User: The target is 30S ribosomal protein S17 from the Microgenomates group.

Target sequence: MKIFIGKIISNKMNRAAIVEVSFVKKHPLYHKRMQIKRKIHAQNLIGAKNGDLVKITECRPLSKTISFKIQEVVS

Starting nanobody: EVQLVESGGGLVQPGGSLRLSCTTSTSLDNVMFTGWYRQAPGKQRELVASILLDGRTRYADSMKGRFTISRDNARNTVFLEMNNLTTEDTAVYYCNAIVQLSLYDRREYWGQGTQVTVSS

Predicted structure:
């Protein structure tokens, strides 16, 4: 079961949130670490707010764009 | 398979201090989140303190000012320093980590727990 940690950057309607997740990879040419950010849509049933740091876990798809849920606020 | 090994628990008098350690079998550069949780008998497990890869820390309100989370990257170890302990701090303490195994493969791991007992 996939789990990510990320920051809520938008709450759309009472039940959906956009969570920004950071990924780190090594740049192949510059030998430097790069940060890549992705936006993940997650079901927000616990009332987490914009700016909160959250754990999100993979769940049964609720729509074409929502396959995660907010499990816990960790901020 | 990543392993988390907690240590440093034990029996302590009220007002005392303990330092818990959580050692990972992987580099802390791959550990996106480390959290210390605790569970007292009959109670729900609760997050006590956490630290992110970028160094940001968070503490539960009831532990504010008494507990400090930190890490030593050279030893792949995250610490929880607990001060001014009371009997209400008696619990099993668990290390939790979210580890990046590959760019998009992240998994959650739990330690077996270490008992902290504060005896009045």

Model: All structures and binding changes here are computed predictions, with no measurement to confirm them.

User: Numbering each chain sequentially, the first round is F33->Y in the binder's CDR1, where phenylalanine rests on target I5, K55 and V74. What happens?

Model: The swap is predicted to be deleterious. Tyrosine keeps those neighbors, but binder R58 loses its hydrogen bond to the target's S75 backbone. A hydroxyl may suit this largely nonpolar patch poorly. The starting design remains the parent, the best so far.

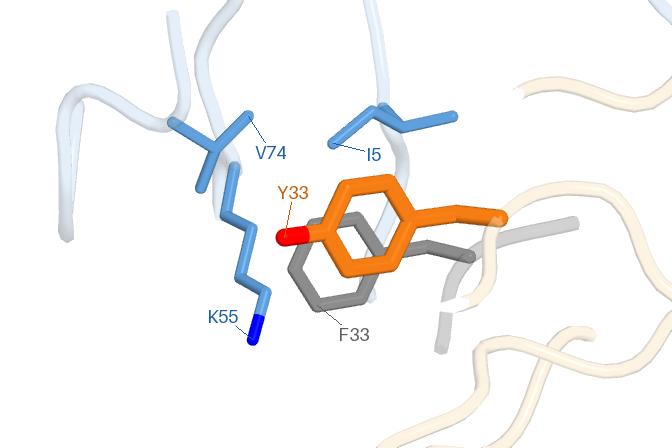
F33->Y beside target I5, K55 and V74, with the old side chain gray, the new orange and target residues blue. These views use one predicted model apiece and draw its polar contacts as dashes; the text follows the consensus of the predictions, so the two can differ.

User: What about F33->L, R58->K and Y104->G? Besides F33's patch, this involves CDR2's R58, bonded to target S75, and CDR3's Y104, against target F23.

Model: Together they are predicted to be strongly deleterious. No reliable complex emerges, so lost aromatic packing is only a possible cause.

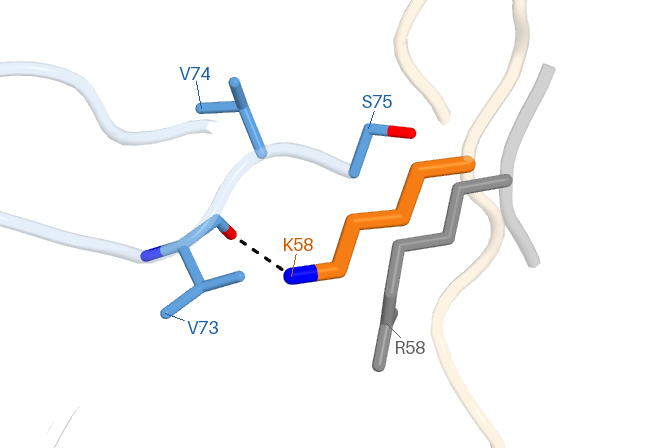
R58->K beside target V73, V74 and S75.

User: And R58->T with Y104->L, at those same contacts with target S75 and F23?

Model: The prediction is neutral, so the parent stays. Threonine bonds to the target's V74 backbone instead. Leucine only grazes target K2 and F23, but binder L103 reaches F23, perhaps compensating.

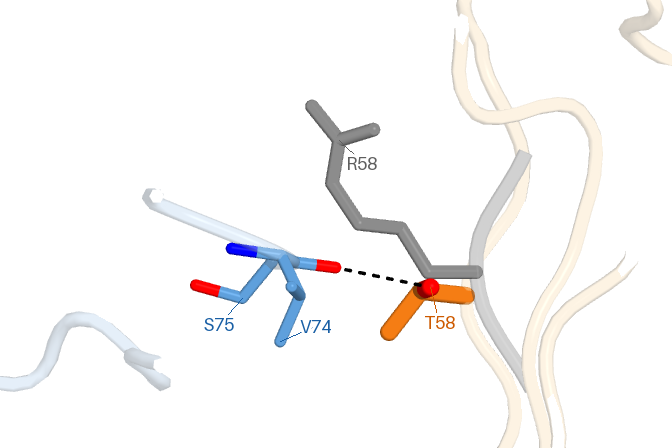
R58->T beside target V74 and S75.

User: Next come D29->E and Q100->I. CDR1's D29 touches target R33, and CDR3's Q100 bonds to the target's V24 backbone.

Model: This pair is predicted to be beneficial and joins the parent. Neither new residue holds a steady contact. Elsewhere, binder M32 meets target I5 and binder S50 bonds to the target's V74 backbone, while other contacts lapse. The cause of the gain is unclear.

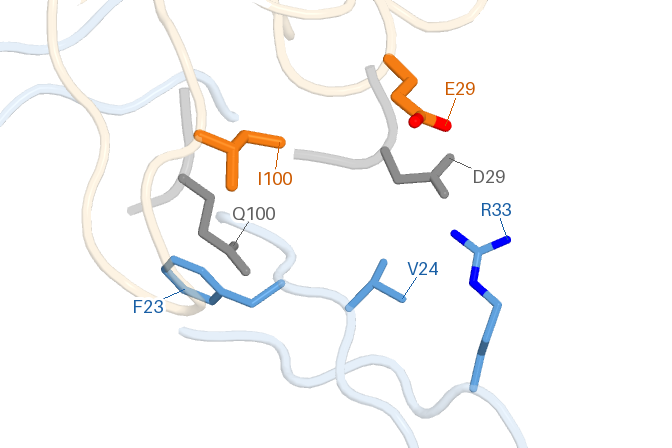
Q100->I and D29->E with target F23, V24 and R33.

User: How about F33->Y with I98->R? Both old residues touch target I5 and K55, and CDR3's I98 also meets target I3.

Model: A strongly deleterious effect is predicted, with no dependable placement of the binder. Arginine plausibly clashes with nonpolar side chains and a positive lysine, though tyrosine may contribute.

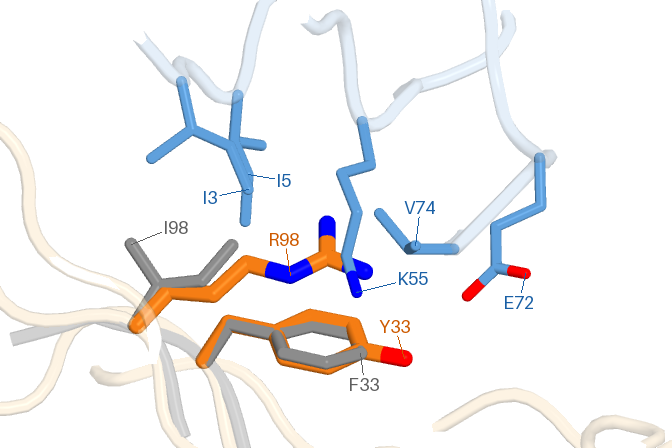
I98->R and F33->Y, overlaid on the parent's pose, with target I3, I5, K55, E72 and V74.

User: Consider R58->V, N96->Y and Y104->I. R58 lies along target V73 to S75, CDR3's N96 bonds to target K55, and Y104 engages target F23 and R38.

Model: These are predicted to be strongly deleterious. The binder shifts, with valine touching only target S75 and isoleucine skimming target K2. Y96 still bonds to target K55, but binder F33 and Y37 lose that lysine, possibly through crowding.

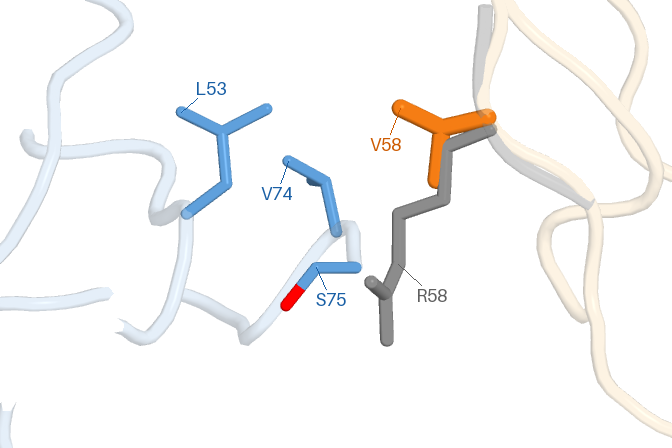
R58->V, with the old binder overlaid on the new pose, beside target L53, V74 and S75.

User: What does I98->W do alone, where isoleucine sits against target I3, I5 and K55?

Model: It is predicted to be severely deleterious. No trustworthy binding arrangement appears, and the indole is probably too bulky here.

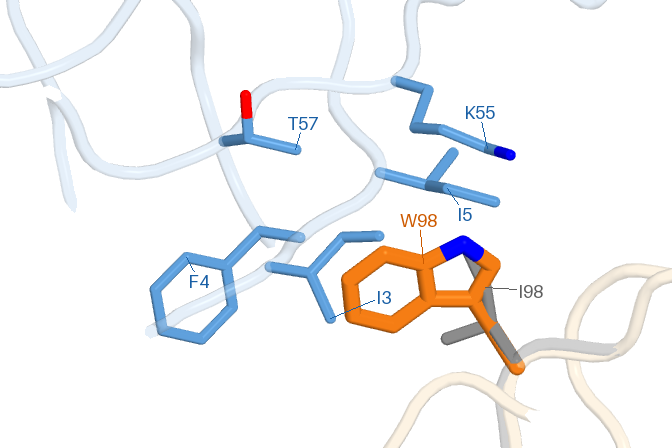
I98->W, overlaid on the parent's pose, with target I3, F4, I5, K55 and T57.

User: Now take F33->W, I100->Q and Y104->F. F33 covers target I5, K55 and V74, I100 has no stable partner, and Y104 touches target F23 and bonds to target R38.

Model: The trio is predicted to be beneficial and carries forward. W33 and F104 keep their predecessors' neighbors, minus the hydroxyl's bond, while the restored Q100 remains unengaged. Binder R106 gains a backbone-to-backbone hydrogen bond with target I3. Better aromatic packing may help, but no swap is isolated.

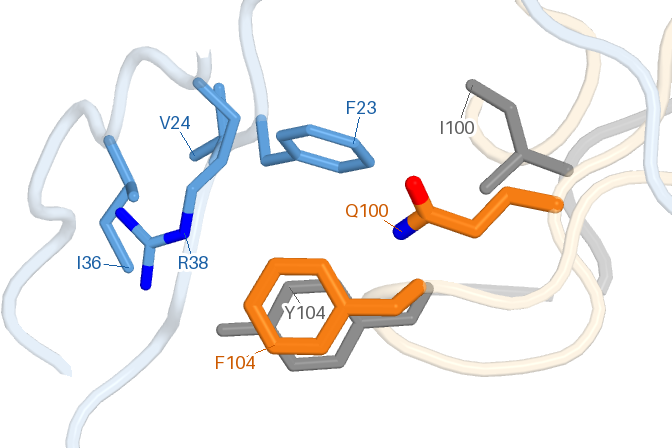
Y104->F and I100->Q with target F23, V24, I36 and R38.

User: What of D105->N in CDR3, where aspartate touches target K2?

Model: This swap is predicted to be strongly deleterious. Asparagine lets go of K2, and the backbone bond to target I3 disappears. The negative charge probably helps hold the loop near the lysine.

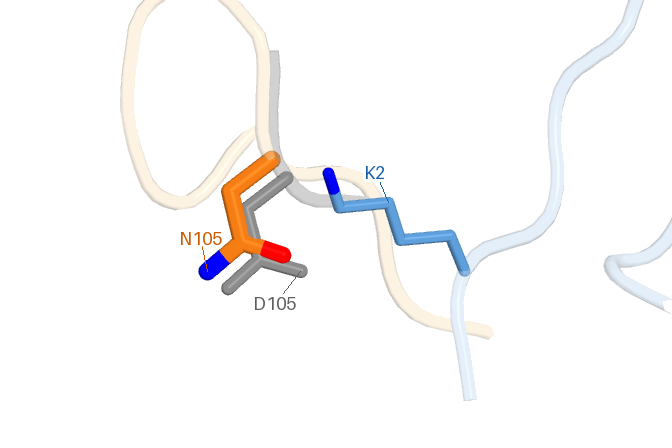
D105->N beside target K2.

User: And R106->N? This CDR3 arginine contacts target F4 and F23 and bonds to the backbones of target I3 and S22.

Model: Predicted to be beneficial, it enters the parent. Asparagine keeps everything except the S22 bond, while binder Q100 now touches target F23 and bonds to the target's V24 backbone. The shorter side chain may let the loop settle.

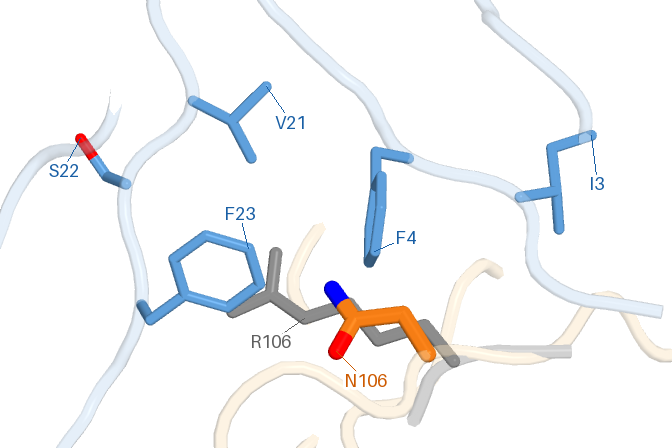
R106->N beside target I3, F4, V21, S22 and F23.

User: How do N96->L, N106->D and R107->N fare? The old residues bond to target K55, pair with target I3 and touch target M1, respectively.

Model: They are predicted to be strongly deleterious. The binder moves, and although N107 bonds to the target's I3 backbone, L96 and D106 disengage. Binder framework residue Y37 loses its bonds to target K55 and E72. Disrupting this polar network is a likely cost.

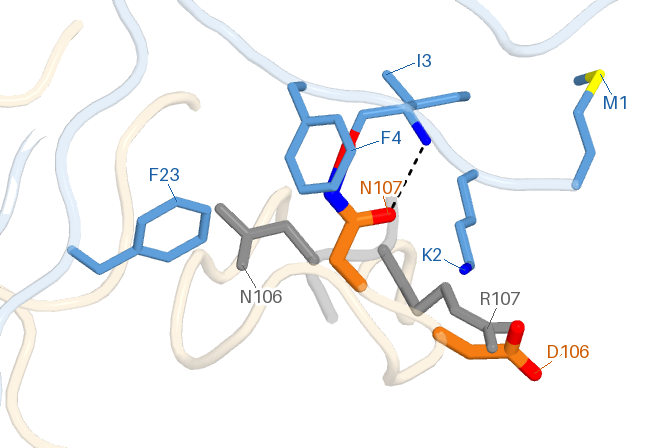
R107->N and N106->D with target M1, K2, I3, F4 and F23.

User: What about W33->V with R107->I? Tryptophan covers target I5, K55 and V74, and arginine touches target M1.

Model: The predicted effect is sharply deleterious. Valine reaches only I5, isoleucine finds no steady partner, and binder N106 loses its backbone pairing. Valine may be too small, though either swap could be responsible.

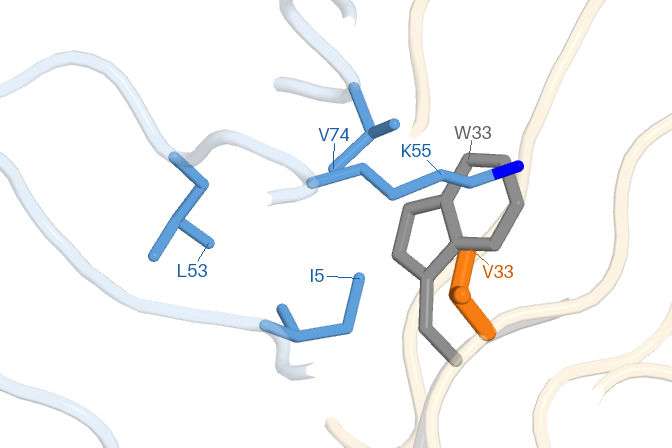
W33->V beside target I5, L53, K55 and V74.

User: And I98->L, where isoleucine now touches target I3 and I5?

Model: It is predicted to be neutral and is not kept. Leucine holds both contacts and adds target K55, suggesting that a similarly sized aliphatic group serves equally well.

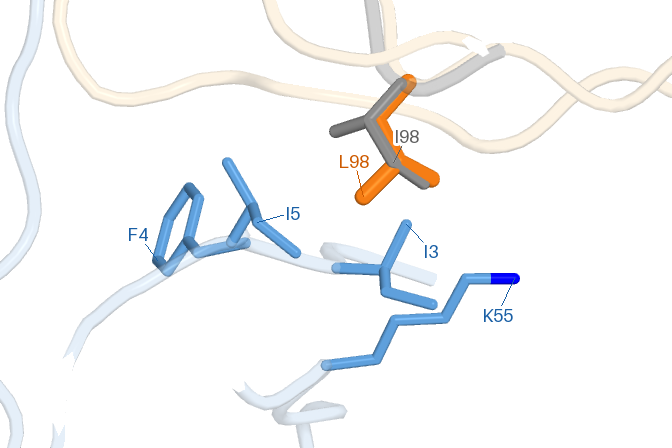
I98->L beside target I3, F4, I5 and K55.

User: This round combines L52->W, F104->I and N106->K. CDR2's L52 meets target L53, F104 lies on target F23, I36 and R38, and N106 pairs with target I3.

Model: The combination is predicted to be strongly deleterious. Tryptophan adds target I5 and lysine keeps the pairing, but isoleucine merely brushes the target. Losing the ring at 104 may matter, although leucine there is tolerated in an earlier combination.

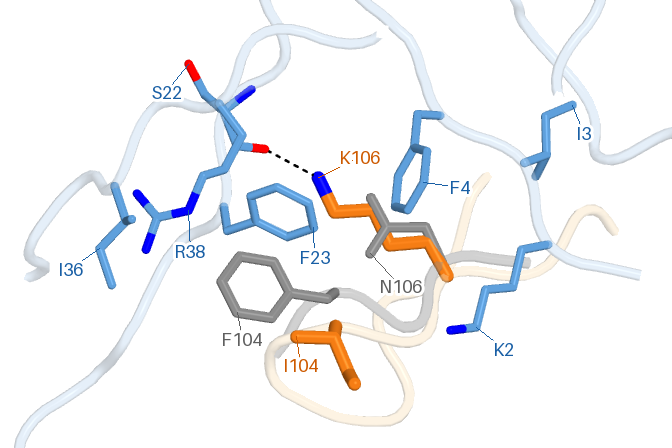
N106->K and F104->I with target K2, I3, F4, S22, F23, I36 and R38.

User: What follows from I98->W with F104->W? I98 touches target I3 and I5, and F104 has that same F23 patch.

Model: A strongly deleterious change is predicted. W104 retains the patch, while W98 leaves target I5 for F4 and K55, and the backbone pairing breaks. Bulk at 98 is the likelier cause, given its earlier result alone.

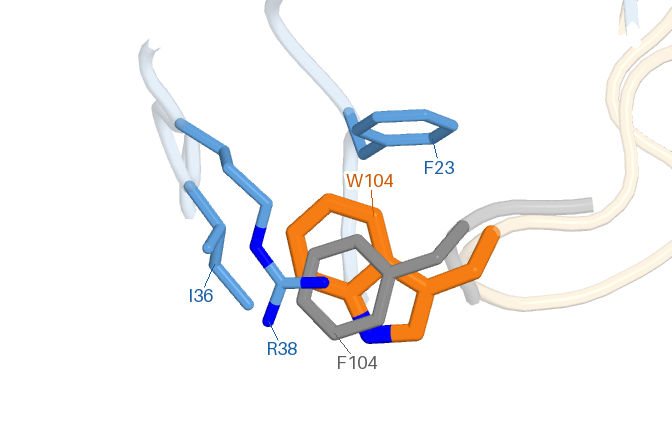
F104->W beside target F23, I36 and R38.

User: How about L52->M, at the contact with target L53?

Model: This is predicted to be neutral, leaving the parent unchanged. Methionine keeps L53 and also reaches target I5, apparently adding little.

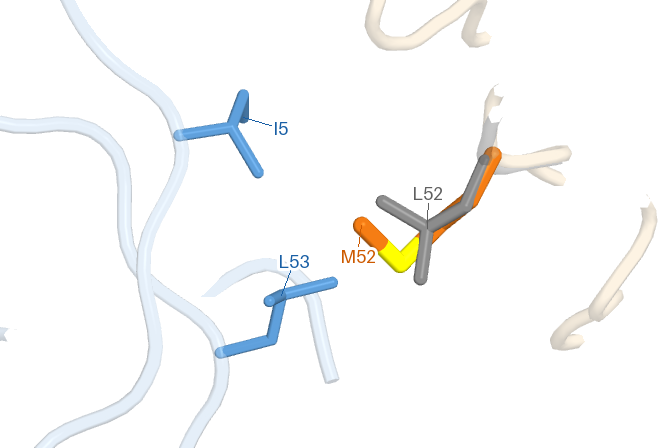
L52->M beside target I5 and L53.

User: And E108->W? This CDR3 glutamate touches target I3 and forms a salt bridge with target K55.

Model: The swap is predicted to be strongly deleterious. Tryptophan contacts target I3, T57 and Q71, but that packing probably cannot replace the lost charge pair.

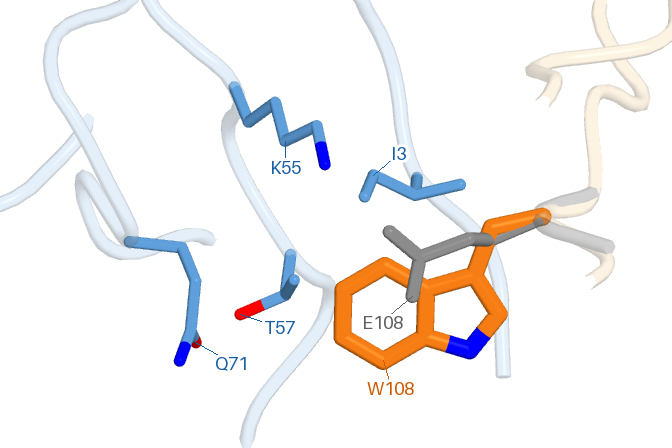
E108->W beside target I3, K55, T57 and Q71.

User: Which design comes out best, and what does this target want?

Model: The best carries D29->E, F33->W, Y104->F and R106->N, together predicted to be strongly beneficial relative to the start.

Its sequence: EVQLVESGGGLVQPGGSLRLSCTTSTSLENVMWTGWYRQAPGKQRELVASILLDGRTRYADSMKGRFTISRDNARNTVFLEMNNLTTEDTAVYYCNAIVQLSLFDNREYWGQGTQVTVSS

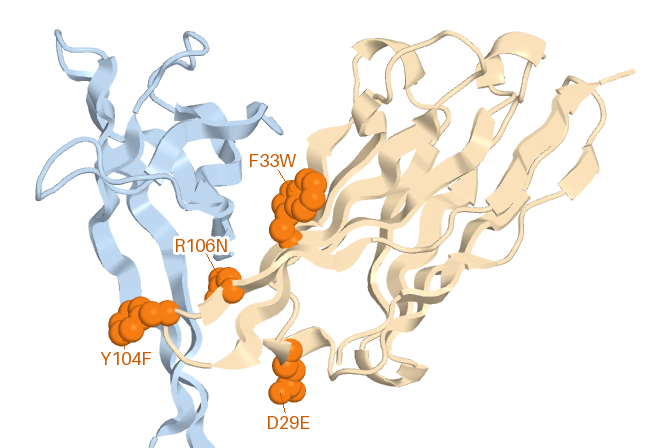
The final complex, with the target pale blue, the binder pale orange and side chains differing from the start as orange spheres.

The predictions favor surrounding target K55 with polar partners: binder Y37, N96 and the negatively charged E108. Beside them, they favor tryptophan at binder position 33, over target I5 and V74, and isoleucine or leucine at 98, against target I3 and I5. Binder position 52 accepts leucine or methionine.

Along CDR3, they favor phenylalanine at 104 on target F23, I36 and R38, aspartate at 105 near target K2, and asparagine at 106, its backbone paired with target I3.

They disfavor tryptophan at 98, tyrosine at 33, and removing the acids at 105 or 108. Smaller residues at 33, arginine at 98 and replacements for N96 also look risky, though that evidence comes only from combined swaps.